# Changing a nanobody against a DUF4298 domain-containing protein

The target was a DUF4298 domain-containing protein from an uncultured Oscillibacter species.

Target sequence: MNQIERITRMENLLNEAKAAAAALDQALDRYAAAREGLAELEACCGGGEWMRDFEDDSAGELPRDLRRGVLSEDAVYDLLTDHDRLLKRMKKLGEGRIRPCLKKGKTPSLGIFFRQDCVDWT

Starting nanobody, numbered sequentially along the chain: DVQLQESGGGLVQAGGSLRLSCAASGSIDSIKLLGWWRQAPGKEREFVARILLIVGTLLADSVKGRFTISIDSAENTLALQMNRLKPEDTAVYYCFAVRRKIYWGQGTQVTVSS

Predicted structure:
Amino acid sequence: MNQIERITRMENLLNEAKAAAAALDQALDRYAAAREGLAELEACCGGGEWMRDFEDDSAGELPRDLRRGVLSEDAVYDLLTDHDRLLKRMKKLGEGRIRPCLKKGKTPSLGIFFRQDCVDWT
Amino acid sequence: DVQLQESGGGLVQAGGSLRLSCAASGSIDSIKLLGWWRQAPGKEREFVARILLIVGTLLADSVKGRFTISIDSAENTLALQMNRLKPEDTAVYYCFAVRRKIYWGQGTQVTVSS
């Protein structure tokens, strides 16, 4: 790989990583805002009021055009288990350091910090 | 179809404990939501507790700290441990499971005397 090819590859890696980080940051903001709603859904599902609403729906007493996916225990269950899976996925992503890191005794030219067993930048 | 069979009801003095069990059979592989309601004479049914598998439990405020809901998956049984029972806990206790509709047990009587 010649010099231009190496620089181009690294430039593409930088741009893709920046785009992915920005998208994740926005998604985390949106998900954090939804967090209280997840707690409310968990407290609602299968509770007394939910069960009464479920029975009323089964008896045909709710408007036919009412959106009521929330009266499916599967819908709420699937969302809450996805939440748990996403938390575990995020924890796993956060446990590893980026493979390259700065070794003790080297001054970082870019001010970047990595895991203690990082690759030497030389 | 799902069939539910309660057991463990009876007469106990105030402050005592009882453990209710609910055996589930039939098409139970996809059930994720199970729990207990109760109905005292002359009163409306009252939610007691539910378990949403893997996710967690919910108890009515009136029984928090006194009752515990659990599942023995090896035996396909739902349990309600009732401690520090009060006369106000006197009721018929019904086990339920939800899978597209609500399945109910026949009920078991719990009587708490002063």

All structures and outcomes here were predicted computationally, and none was tested experimentally.

## Tyrosine in place of Arg50

The first mutant put tyrosine in place of the binder's Arg50, in CDR2. The arginine formed a salt bridge with target Glu42, hydrogen-bonded to the backbone of Glu42 and Cys45, and packed against Gly46.

Following this change, predicted binding was greatly reduced, so the starting design remained the running best. The mutant could not be placed confidently on the target. Tyrosine probably could not replace arginine's charge and multiple hydrogen-bond donors.

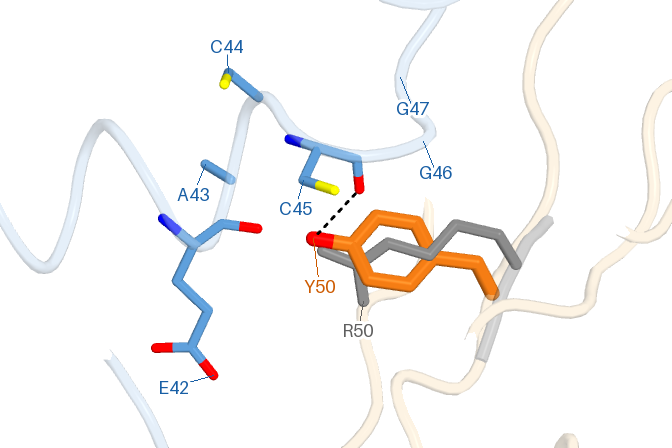
Tyrosine (orange) in place of Arg50 (gray), with target residues Glu42 to Gly47 (blue). In every panel, a dashed line is a polar contact in that particular model; the text counts only contacts that most of the models share.

## Histidine in place of Leu33, glutamine in place of Phe96

In CDR1, Leu33 lay against target Gly46 and Trp50, while Phe96 in CDR3 rested on target Met51. It would seem that histidine and glutamine in their places left predicted affinity lower.

No reliable pose emerged. Both changes put polar groups into hydrophobic contacts, and either could have been responsible.

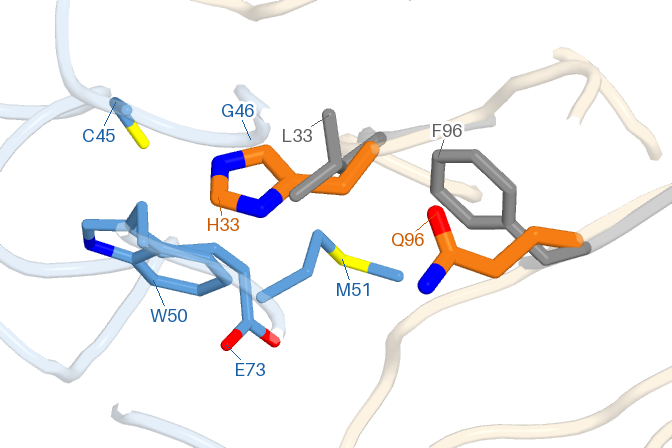
Histidine in place of Leu33 and glutamine in place of Phe96, overlaid on the earlier pose near target Gly46, Trp50 and Met51.

## Phenylalanine in place of Arg50

This mutant replaced the arginine that engaged target Glu42, Cys45 and Gly46. Relative to the running best, phenylalanine made the nanobody a far poorer predicted binder.

Its position on the target was uncertain. With or without a hydroxyl, an aromatic ring appeared unsuited to a site lined with backbone carbonyls.

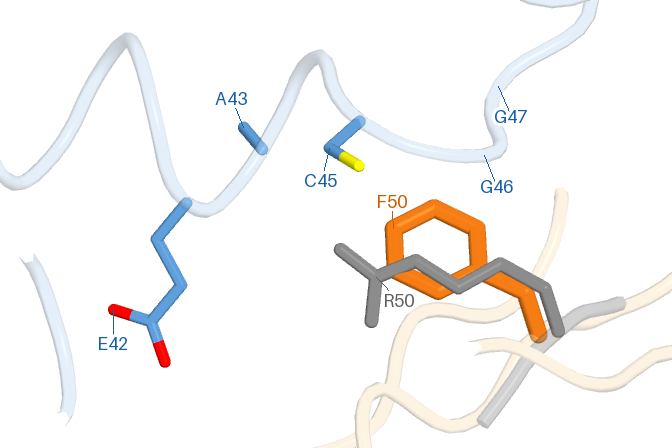
Phenylalanine in place of Arg50, near target Glu42, Cys45 and Gly46.

## Threonine in place of Leu53

Leu53, in CDR2, only grazed target Tyr77. The threonine mutant's predicted affinity rose above that of the running best, and the change was carried forward.

Thr53 hydrogen-bonded to Tyr77, including through the backbone. Binder Ile54 now packed on that tyrosine, and binder Lys32 gained packing on target Asp74 and a salt bridge to Asp78, although binder Arg99 lost its bridge to Asp74. The smaller, polar residue may have let the loop settle closer.

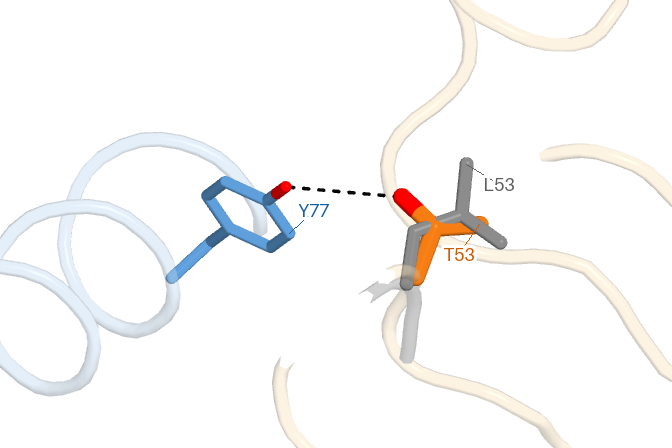
Threonine in place of Leu53, beside target Tyr77.

## Proline in place of Lys32, tryptophan in place of Leu58

Lys32, in CDR1, formed salt bridges with target Asp74 and Asp78 and packed on Asp74 and Tyr77. Leu58, in CDR2, brushed target Ala43 and Gly47. Proline and tryptophan here yielded a binder predicted to grip far less firmly than the running best.

The prediction gave no dependable pose. Proline removed the charge and may have distorted the loop, but tryptophan's bulk could also have contributed.

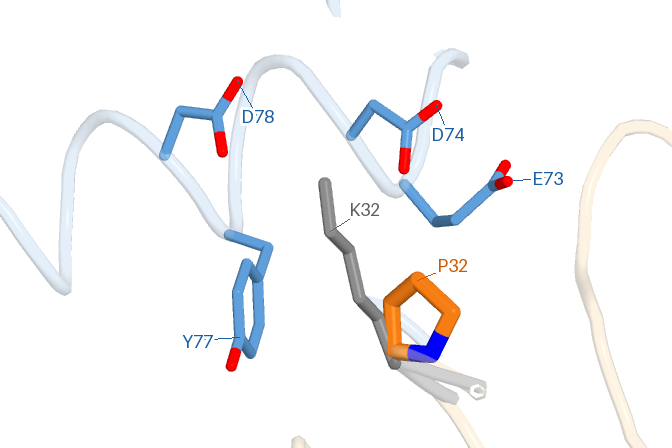
Proline in place of Lys32, near target Asp74, Tyr77 and Asp78.

## Tryptophan in place of Thr53, tyrosine in place of Val98

Thr53 hydrogen-bonded to target Tyr77, and Val98 in CDR3 packed on target Phe54 and Glu73. From what the model said, tryptophan and tyrosine in their places likely diminished binding severely.

Trp53 hardly reached Tyr77, while Tyr98 added contact with target Trp50. Binder Lys32 lost its bridge to Asp78, and binder Ile54 and Ile102 lost contact with target Thr81 and Glu55, respectively. One or both rings may have pushed the surfaces apart.

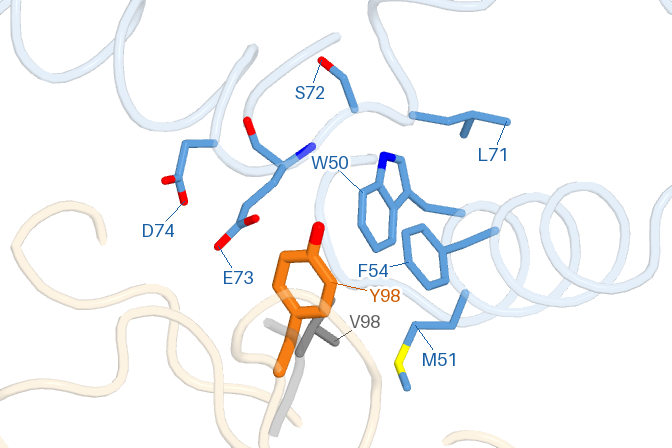
Tyrosine in place of Val98, among target Trp50, Phe54 and Glu73.

## Histidine in place of Ile54

The binder's Ile54, in CDR2, packed on target Tyr77 and Thr81. Following its change to histidine, predicted binding was enhanced, and this mutant became the running best.

His54 made only slight contact with Tyr77, while distant binder Arg100 gained a backbone hydrogen bond to target Glu73. The local contacts did not explain the improvement.

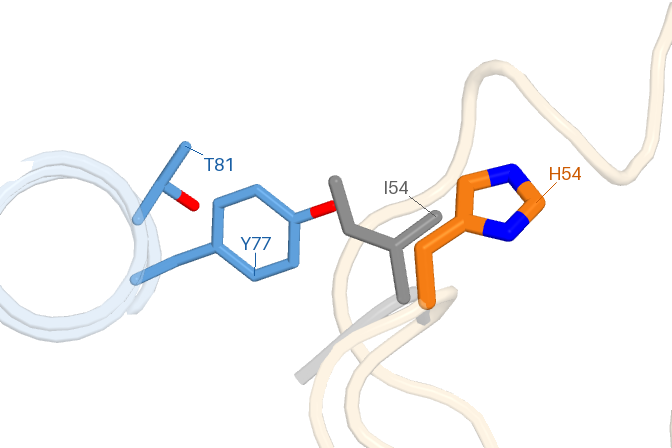
Histidine in place of Ile54, near target Tyr77 and Thr81.

## Tyrosine in place of Lys32, valine in place of Leu33

Lys32 bridged target Asp74 and Asp78, and Leu33 now touched target Gly46, Trp50 and Glu73. Tyrosine and valine in their places seemed to leave predicted affinity lower.

Tyr32 packed on Glu73, Asp74 and Tyr77 but could form no salt bridges. Val33 reached only Glu73, although binder Val98 picked up Trp50. Lost charge, shorter reach or both could have accounted for the decline.

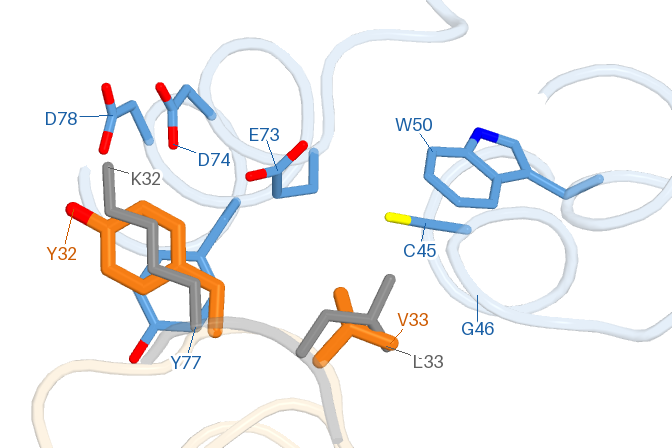
Tyrosine in place of Lys32 and valine in place of Leu33, with target Trp50, Glu73, Asp74 and Asp78.

## Tryptophan in place of both Thr53 and Val55

Thr53 made a backbone hydrogen bond to target Tyr77, and Val55, also in CDR2, packed on Tyr77 and Leu80. Relative to the running best, two tryptophans made the nanobody a poorer predicted binder.

Trp53 kept the backbone bond, and Trp55 extended its packing to target Thr81 and Asp84. The contacts offered no clear cause, showing that a broader footprint need not help.

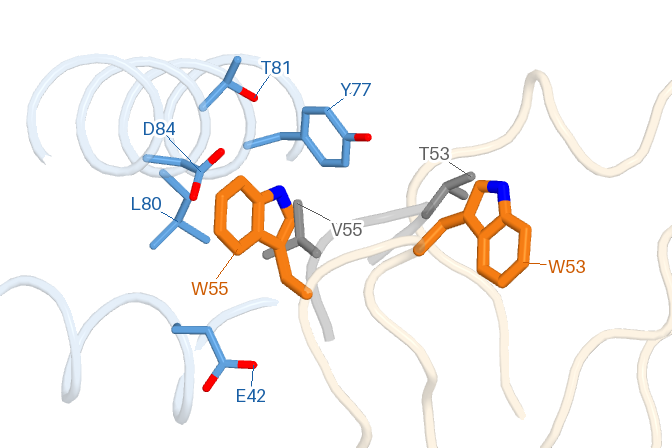
Tryptophan in place of Thr53 and Val55, near target Tyr77, Leu80, Thr81 and Asp84.

## Methionine in place of Lys32

This mutant changed only the lysine that bridged target Asp74 and Asp78. With methionine there, predicted affinity sank below that of the running best.

Met32 packed on target Glu73, Asp74 and Tyr77 without either salt bridge. Because methionine is similarly long and flexible, the result pointed to lysine's charge as the useful feature.

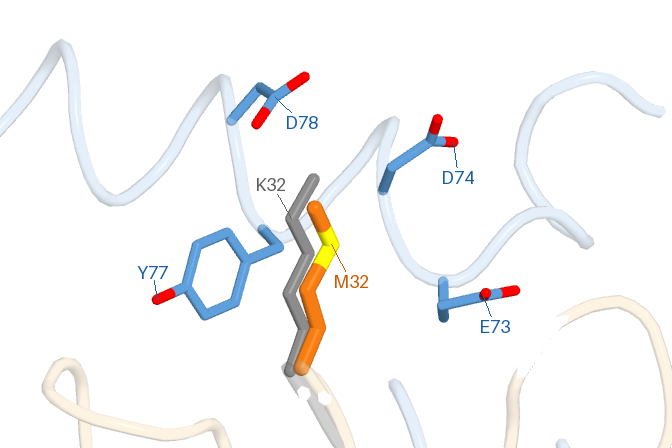
Methionine in place of Lys32, facing target Glu73, Asp74, Tyr77 and Asp78.

## Valine in place of Thr53, tyrosine in place of Val98

Thr53 held target Tyr77 through a backbone bond, and Val98 touched target Phe54 and Glu73. Valine and tyrosine in their places yielded a binder expected to grip much less firmly than the running best.

Val53 kept the bond, Tyr98 again reached target Trp50, and binder Val55 gained target Glu42. However, binder Leu33 lost Trp50 and Glu73, and binder Lys32 stopped packing on Asp74. Tyr98 may have crowded CDR1 aside, though both mutants carrying it also lacked Thr53.

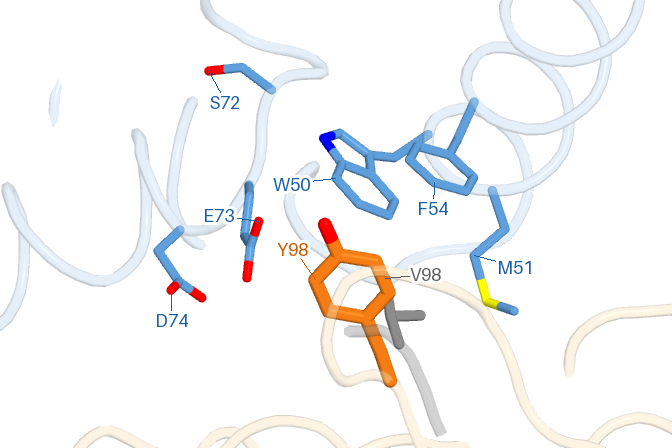
Tyrosine in place of Val98, near target Trp50, Phe54 and Glu73.

## Threonine in place of Arg99

Arg99, in CDR3, by now only skimmed target Glu73. According to the model, threonine in its place likely diminished binding.

Thr99 lightly touched target Phe54 and Glu73, but its binder neighbors Val98 and Arg100 both lost their hold on Glu73. Arginine may have supported the loop's shape or complemented the acidic surface nearby.

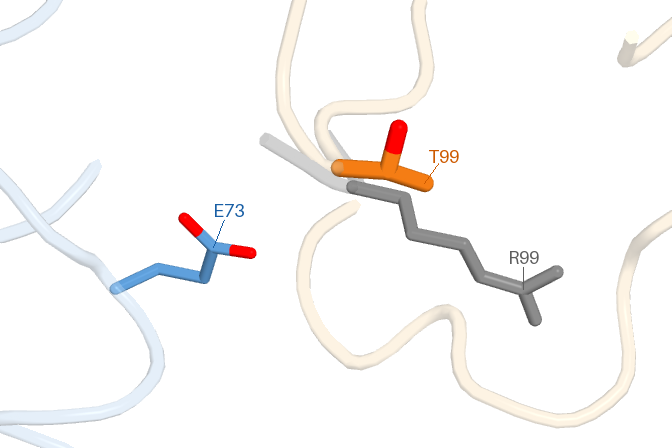
Threonine in place of Arg99, near target Glu73.

## Tryptophan in place of Ile102

Ile102, in CDR3, sat against target Met51, Phe54 and Glu55. Following its change to tryptophan, predicted binding was reduced.

Trp102 retained Met51 and Glu55 but lost Phe54, and the binder's framework Trp104 came away from Met51. The ring was probably too large to fit snugly against this helix.

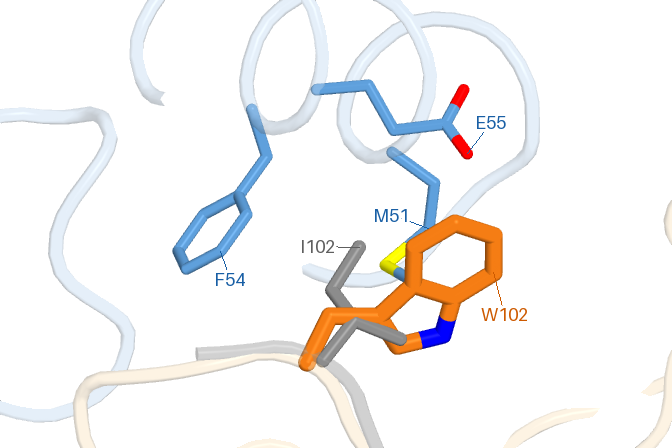
Tryptophan in place of Ile102, against target Met51, Phe54 and Glu55.

## Leucine in place of Lys101

Lys101, in CDR3, had only marginal contact with target Phe54. Leucine in its place seemed to leave predicted affinity about where it was, and the change was not kept.

Leu101 was equally peripheral, which probably explained why losing the charge mattered little.

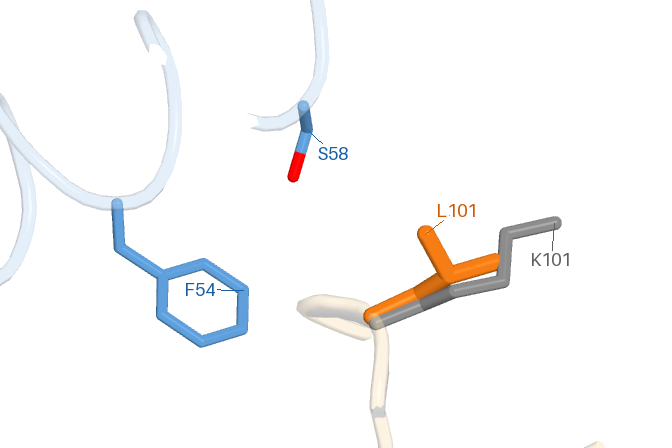
Leucine in place of Lys101, near target Phe54 and Ser58.

## Alanine in place of Leu33, histidine in place of Arg100

Leu33 packed on target Gly46, Trp50 and Glu73, and Arg100 made a backbone hydrogen bond to Glu73. Relative to the running best, alanine and histidine here made a much poorer predicted binder.

Ala33 had no consistent contact, and His100 merely brushed target Phe54 and Glu73. Binder Lys32, Val55 and Val98 also lost packing. Alanine may have left a cavity, but its effect could not be separated from histidine's.

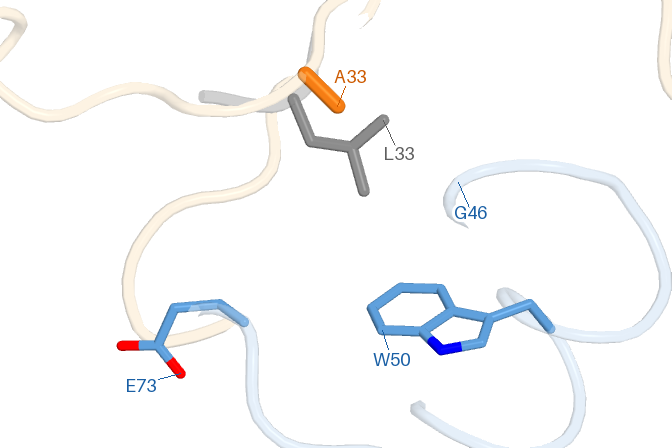
Alanine in place of Leu33, near target Gly46, Trp50 and Glu73.

## Isoleucine in place of both Leu33 and Val55

Leu33 lay on target Gly46, Trp50 and Glu73, and Val55 on target Tyr77 and Leu80. The double isoleucine mutant's predicted affinity rose above that of the running best, and both changes were kept.

Each isoleucine retained its predecessor's partners. Binder Val98 gained Trp50, while binder Lys32 lost packing on target Asp74. A subtly better hydrophobic fit at either position was a plausible explanation.

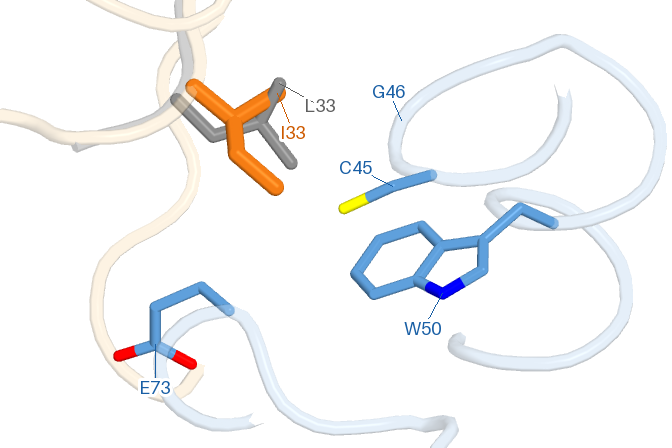
Isoleucine in place of Leu33, against target Gly46, Trp50 and Glu73.

## Glutamine in place of Arg50

Arg50 hydrogen-bonded to the backbone of target Glu42 and Cys45 and packed on Gly46, though its salt bridge was no longer evident. Glutamine yielded a binder predicted to grip far less firmly than the running best.

Gln50 kept Cys45 and Gly46 but lost the bond to Glu42. Together with the aromatic mutants, this suggested that the site needed arginine's reach and charged hydrogen-bonding tip.

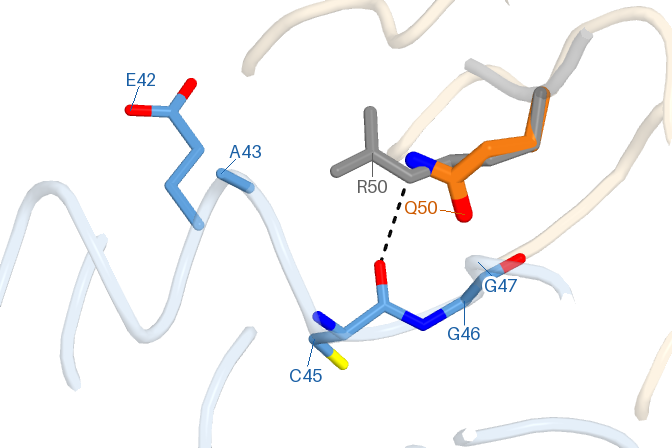
Glutamine in place of Arg50, near target Glu42, Cys45 and Gly46.

## The final design and what the predictions favored

The best design carried isoleucine in place of Leu33 and Val55, threonine in place of Leu53, and histidine in place of Ile54. Its predicted binding was far better than the starting design's, with moderate confidence in the interface.

Final sequence: DVQLQESGGGLVQAGGSLRLSCAASGSIDSIKILGWWRQAPGKEREFVARILTHIGTLLADSVKGRFTISIDSAENTLALQMNRLKPEDTAVYYCFAVRRKIYWGQGTQVTVSS

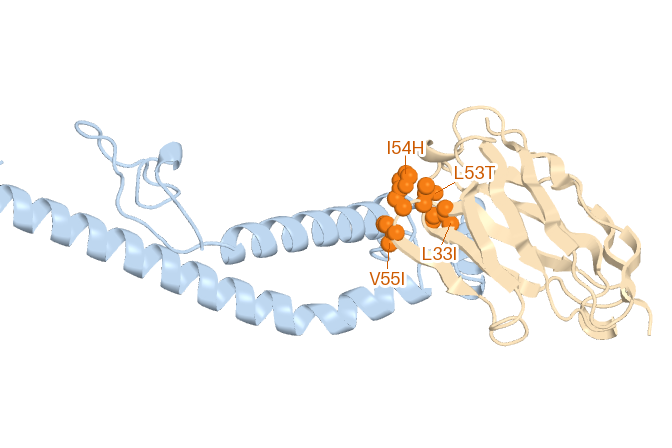
The final complex, with the target pale blue, the binder pale orange and the changed side chains as orange spheres.

The predictions favored two positively charged anchors on the binder: Arg50 against the backbone of target Glu42 and Cys45, and Lys32 between target Asp74 and Asp78. Arg99 was also worth keeping despite its slight contact.

They favored medium-sized aliphatic residues for packing: binder Ile33 and Val98 by target Trp50 and Glu73, Ile55 on Tyr77 and Leu80, and Ile102 on Met51 and Phe54. Beside target Tyr77, the binder did best with the small, polar Thr53 and with His54. Binder Phe96 and Trp104 also covered Met51, while framework Trp37, Arg45 and Phe47 met the target between Gly47 and Glu55, though none was changed alone.

The predictions disfavored neutralizing either anchor or putting tryptophan at binder position 102. On the weaker evidence of paired changes, they also disfavored shrinking binder position 33 and adding large rings at 53, 55 or 98.